# Side chains at the interface of a minibinder and a cupin

The target is a cupin domain-containing protein.

Target sequence: MPASPGRCQVVDFATIPGVPCPCGLARRAFSDVDEFPGTIHVTEISATAQRHYHRRLTETYYILECAPHATIQLDDEEVSLRPGVCVVIPPGVRHRAVGKMKVLIVVFPKFDPEDEWFD

Starting minibinder sequence: GKLLIQNFDPDNDEYYKALKEILGDEYKAGEMTLKQFDELGEKYKKAGYKVTRFPYKLKMTLYDFDKKKDIEATSNWIALLVEPQ

All structures and binding outcomes here are computed estimates, and none has been tested by experiment.

## Around the target's residues 18 to 28

The first step substitutes Glu31Ala in the binder, and predicted affinity decreases. Glu31 sits in a loop, where it rests against the target's Val19 and forms a salt bridge with the target's Arg28. Alanine keeps neither contact, and nearby backbone hydrogen bonds to the target's Gly18 also disappear. The glutamate may therefore help position the whole loop.

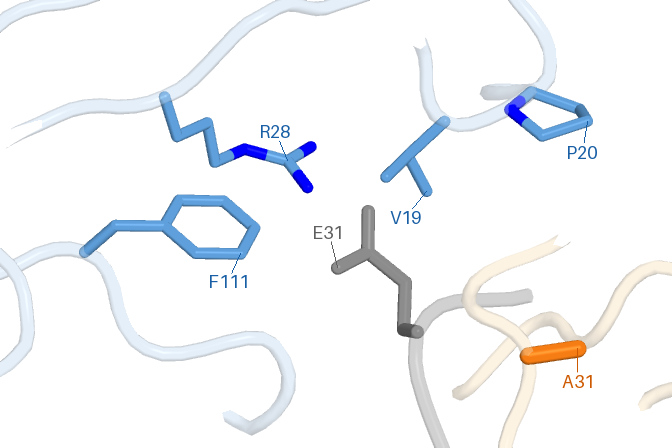
Glu31Ala, with the old side chain in gray, the new one in orange, and the target's Val19, Pro20, Arg28 and Phe111 in blue. Dashes in these pictures mark polar contacts in a single prediction; the text goes by what most predictions agree on, which may be fewer bonds.

Leu62Ala, in the binder's second strand, leaves predicted binding essentially unchanged. The contact with the target's Leu25 is lost, while binder Gln6 gains a hydrogen bond to the target's Gln50. Either the leucine contributes little or the new bond compensates. The starting design remains the parent sequence, the best design so far and the basis for the next step.

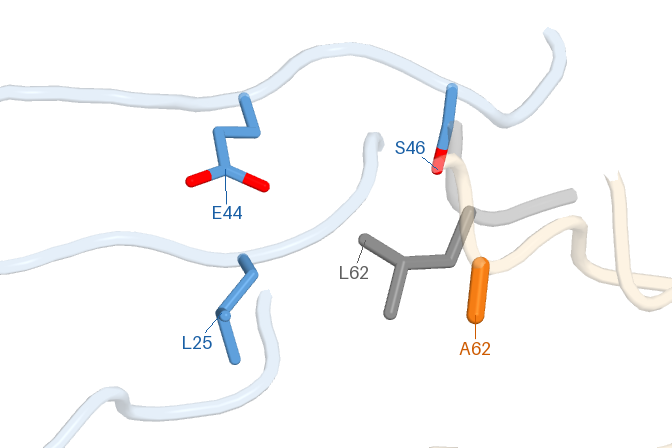
Leu62Ala beside the target's Leu25, Glu44 and Ser46.

Gln6Ala+Glu31Ile ranks far worse. In the parent sequence, Gln6 of the first strand lies against the target's Pro22, and Glu31 supplies a charge that isoleucine lacks. The variant cannot be placed reliably on the target, so its contacts are unknown and neither substitution can be blamed alone.

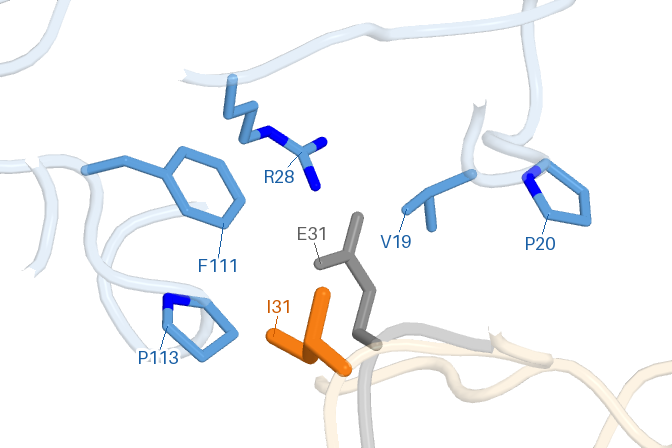
Glu31Ile with the target's Val19, Pro20, Arg28, Phe111 and Pro113.

With Tyr15Phe, in the binder's first helix, predicted affinity increases greatly. Tyrosine only grazes the target's Pro20, Gly24 and Leu25, whereas phenylalanine settles against Pro20. Aromatic rings pair well with proline, and removing the hydroxyl plausibly lets this ring approach without burying a polar group. Phe15 is carried forward in the parent sequence.

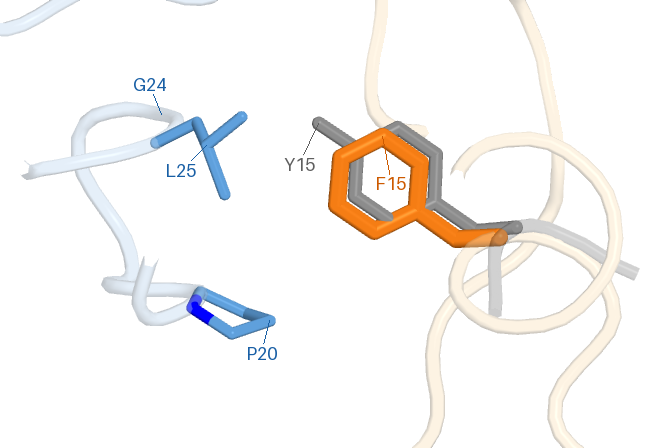
Tyr15Phe near the target's Pro20, Gly24 and Leu25.

## The binder's strands, second helix and loop at position 65

Gln6Leu+Phe65Leu is far inferior by the score. Binder Phe65 normally reaches from a loop across the target's Glu65, Cys66, Lys100, Met101 and Lys102, while Gln6 meets the target's Pro22. With both replaced, no dependable binding arrangement emerges, and this step cannot separate their effects.

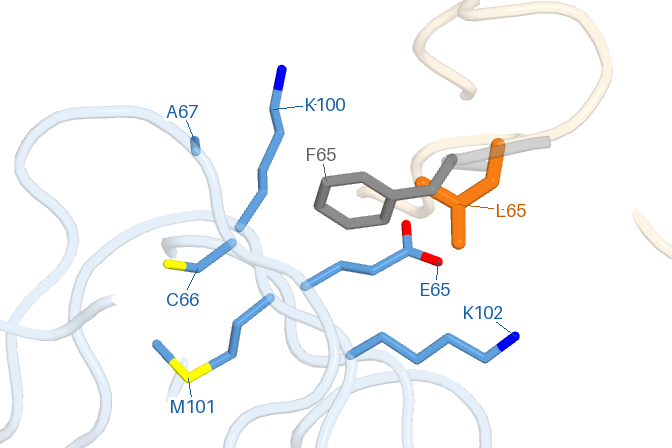
Phe65Leu with the target's Glu65 to Ala67 and Lys100 to Lys102.

Predicted binding is sharply reduced by Leu3Ile, in the binder's first strand. Leucine contacts the target's Glu114 and Trp117, but isoleucine retains only Trp117, and binder Phe15 loses its contact with the target's Pro20. The side chains are equal in size, so shape is the likely cause: isoleucine branches closer to the backbone.

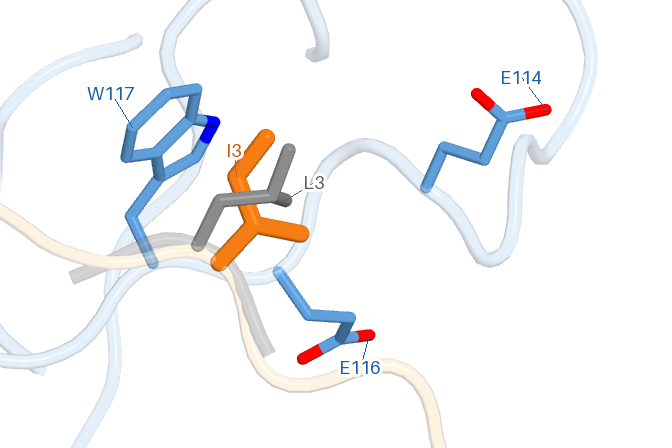
Leu3Ile beside the target's Glu114, Glu116 and Trp117.

Tyr44Lys+Thr61Gln ranks better. In the binder's second helix, Lys44 replaces the tyrosine's hydrogen bond and packing against the target's Glu114 with a salt bridge, while binder Lys43 gives up its own bridge to that residue. In the second strand, Gln61 preserves the backbone hydrogen bonds to the target's Ser46 and Ala47, and its packing shifts from Ala47 to Thr48. Either change could account for the gain, and both enter the parent sequence.

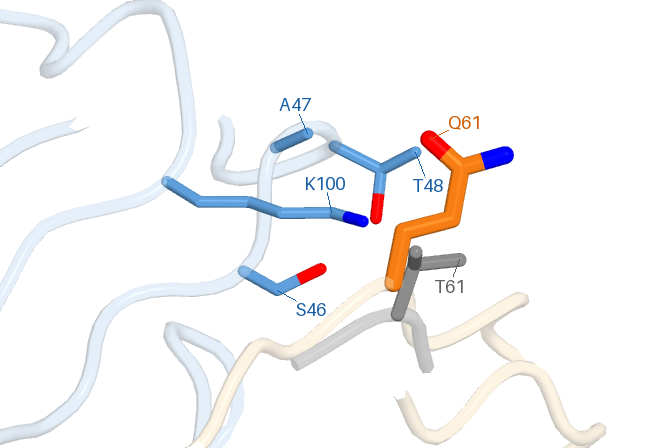
Thr61Gln with the target's Ser46, Ala47, Thr48 and Lys100.

For Leu3Ile+Phe65Met, predicted affinity decreases steeply. The modeled complex is too uncertain to show what replaces the old contacts of Leu3 and Phe65. Since Leu3Ile is already costly alone, this step says little about methionine.

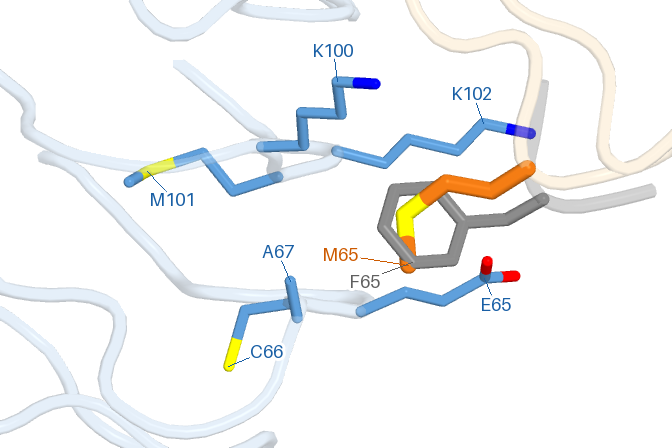
Phe65Met near the target's Glu65, Cys66 and Lys100 to Lys102.

Asp64Pro, in the binder's second strand, is inferior by the score. Asp64 lies close to the target's negatively charged Glu44, which proline only brushes, and binder Gln61 regains contact with the target's Ala47. Removing a like charge might be expected to help, but proline also restricts the backbone and lacks an amide hydrogen, which may cost more in a strand.

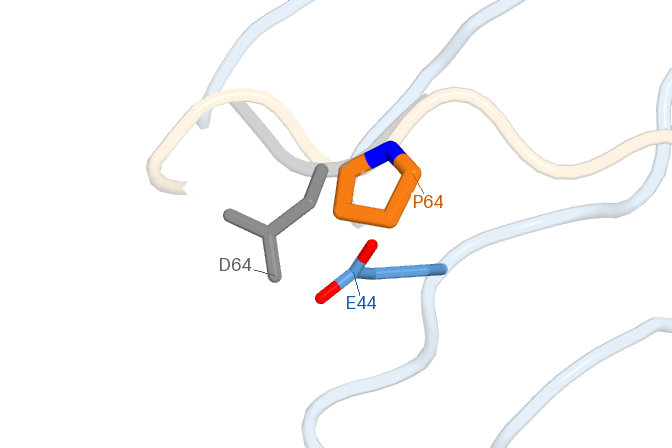
Asp64Pro next to the target's Glu44.

Gly1Met, at the binder's N terminus, ranks far worse. Both residues only skim the target's Tyr53, Arg55, Trp117 and Phe118, with methionine also reaching Asp119. The losses lie further along the binder: Leu4 no longer makes its backbone hydrogen bond to the target's Glu116, and Ile5 and Gln6 lose the target's Glu114 and Pro22, respectively. The added bulk appears to disturb the pairing of the first strand.

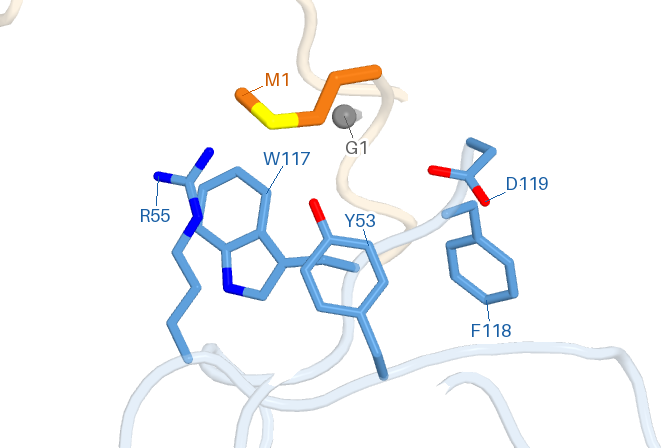
Gly1Met among the target's Tyr53, Arg55, Trp117, Phe118 and Asp119.

With Phe65Leu alone, predicted binding is greatly reduced. Leucine still touches the target's Glu65 and Lys102 but gives up Cys66, Lys100 and Met101. Binder Gln61 also loses its backbone hydrogen bond to the target's Ala47 and its contact with Thr48, and binder Tyr63 leaves the target's Lys100. The broad ring seems to anchor the neighboring strand.

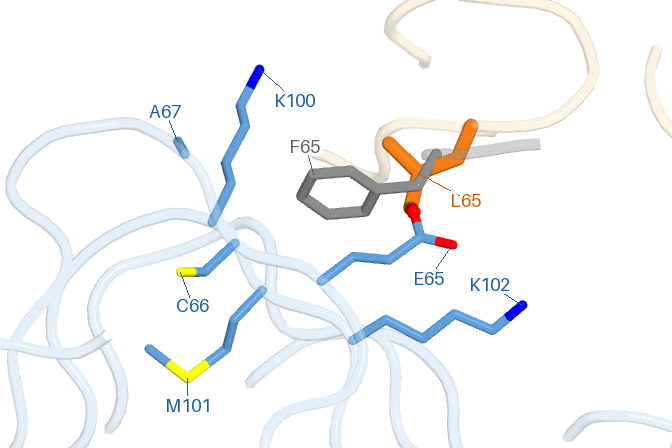
Phe65Leu beside the target's Glu65 to Ala67 and Lys100 to Lys102.

Phe65Ile is far inferior to the parent sequence by the score. Isoleucine holds none of the ring's contacts, and the losses extend to binder Phe15, Tyr27 and Lys59. Together with the leucine result, this suggests that hydrophobicity is insufficient here without the reach and flat face of phenylalanine.

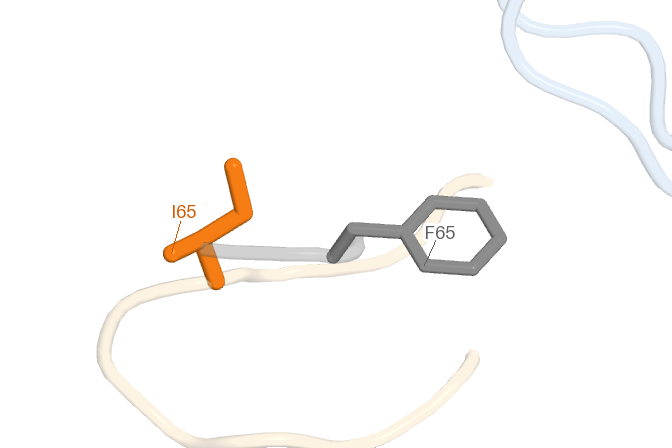
Phe65Ile, with the old binder overlaid on the new pose and no target residue near enough to draw.

## The target's Pro20 and Pro22

Predicted affinity decreases with Gln6Met in the binder. Methionine lies against the target's Pro22 just as glutamine does, so the contacts do not explain the difference.

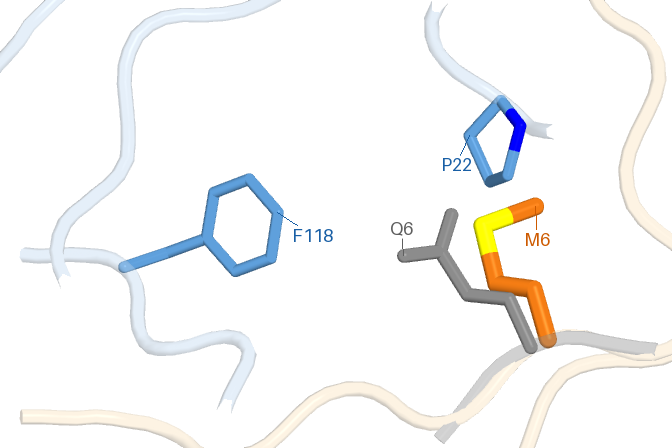
Gln6Met with the target's Pro22 and Phe118.

Phe15Trp ranks worse than the parent sequence. The larger ring makes only glancing contact with the target's Pro20, and binder Gln61 shifts its packing from the target's Thr48 to Ala47. Tyrosine and tryptophan both trail phenylalanine, which suggests a site suited to a compact, wholly nonpolar ring.

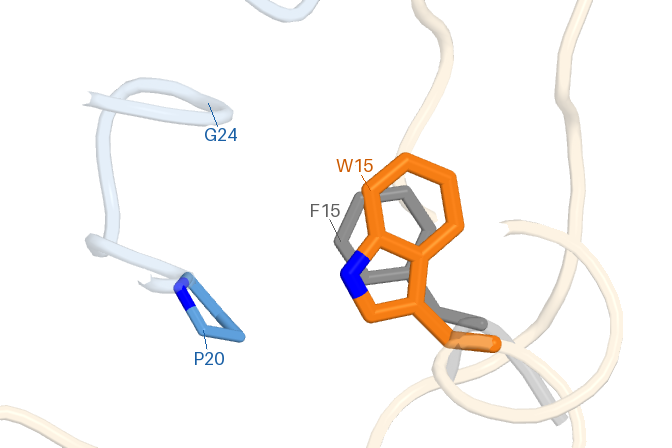
Phe15Trp near the target's Pro20 and Gly24.

Phe8His, in the binder's first strand, improves predicted binding. Histidine preserves the contact with the target's Pro20 using a smaller, more polar ring. Elsewhere, binder Asp25 gains a salt bridge to the target's Arg27 and binder Asp66 no longer sits near the like charge of the target's Glu65, although Leu62 loses touch with the target's Ser46. The benefit may thus be indirect. His8 joins the parent sequence.

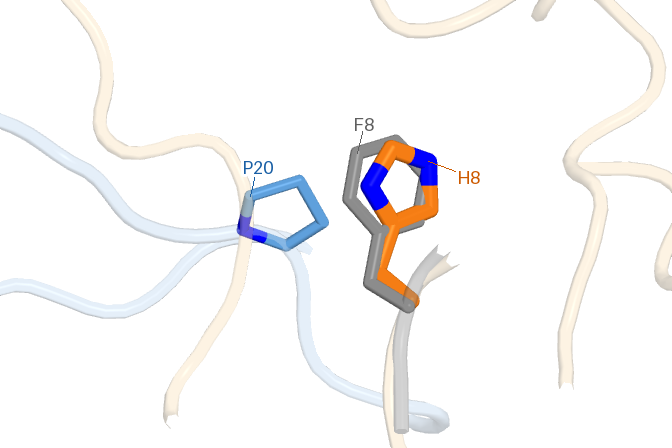
Phe8His beside the target's Pro20.

With His8Ser+Ala29Val, predicted affinity decreases. Serine loses the contact with the target's Pro20, although binder Tyr16 now meets that proline. Binder loop residue 29 stays at the fringe of Pro20 as either alanine or valine. Losing the ring at position 8 is a plausible cause, but the valine may contribute.

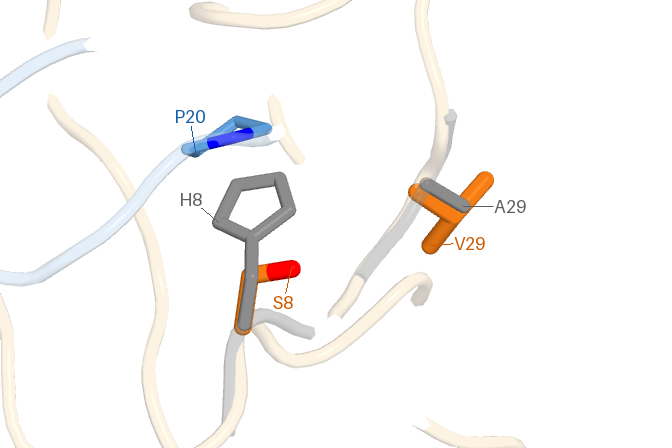
His8Ser+Ala29Val around the target's Pro20.

## The binder's strands and contact loops

Leu62Val+Phe65Ile ranks far worse. Leu62 had touched the target's Leu25 and Glu44, and Phe65 the patch around the target's Met101, but neither replacement makes a lasting contact. Binder Asp25, Gln61 and Tyr63 also lose interactions, while Gln6 gains a hydrogen bond to the target's Gln50. Phe65Ile could be sufficient to explain the drop, given its effect alone.

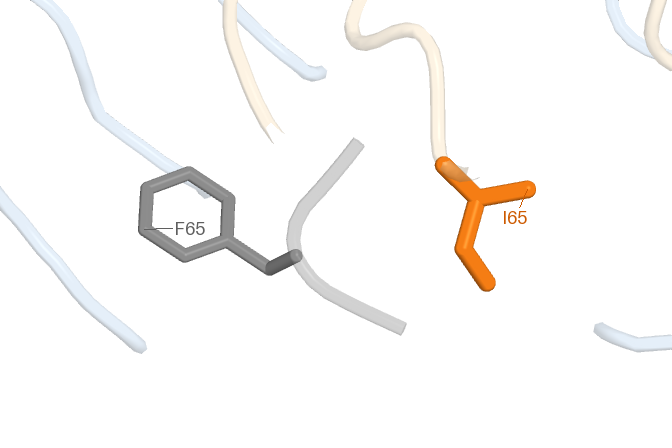
Phe65Ile, with the old binder superimposed on the new pose and no target residue within drawing range.

Predicted binding is about the same with Ile5Val+Lys28Leu. Val5 maintains the first strand's contact with the target's Glu114. In the loop, Leu28 keeps the backbone hydrogen bond to the target's Gly18 and the contact with Val19, and adds one with Pro17. Binder Asp25, however, loses its salt bridge to the target's Arg27. These effects may cancel, and neither substitution is carried forward.

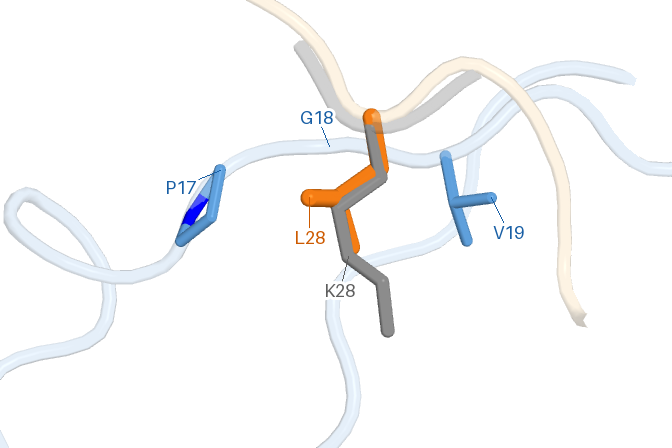
Lys28Leu with the target's Pro17, Gly18 and Val19.

## The whole interface

The best design carries Phe8His+Tyr15Phe+Tyr44Lys+Thr61Gln. It ranks far better than the start, and its interface is predicted with confidence.

Final sequence: GKLLIQNHDPDNDEFYKALKEILGDEYKAGEMTLKQFDELGEKKKKAGYKVTRFPYKLKMQLYDFDKKKDIEATSNWIALLVEPQ

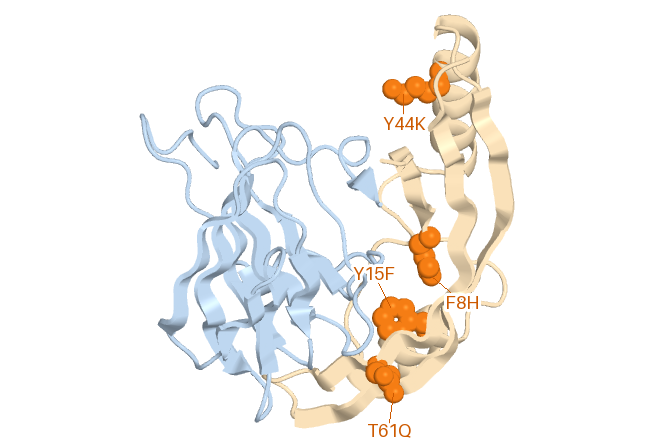
The final complex, with the target in pale blue, the binder in pale orange, and side chains that differ from the start as orange spheres.

The predictions favor a binder that sets rings against the target's Pro20. At binder position 15, phenylalanine outranks tyrosine and tryptophan, and it gives the largest gain. At position 8, histidine outranks phenylalanine. They also strongly favor Phe65, which spans the target's Glu65, Cys66 and Lys100 to Lys102 as neither leucine nor isoleucine does.

Along the target's Glu114 to Phe118, the preferred binder keeps Gly1, Leu3 and the backbone pairing of its first strand. Glutamine is preferred to methionine at position 6, and Glu31 is worth keeping opposite the target's Arg28. Lys44, facing the target's Glu114, and Gln61, along the target's Ser46 to Thr48, are supported only as a pair.

Binder position 62 tolerates alanine, and positions 5 and 28 tolerate valine and leucine together. The predictions argue against an aliphatic side chain at 65, isoleucine at 3, methionine at 1, proline at 64, a larger ring at 15 and loss of the negative charge at 31.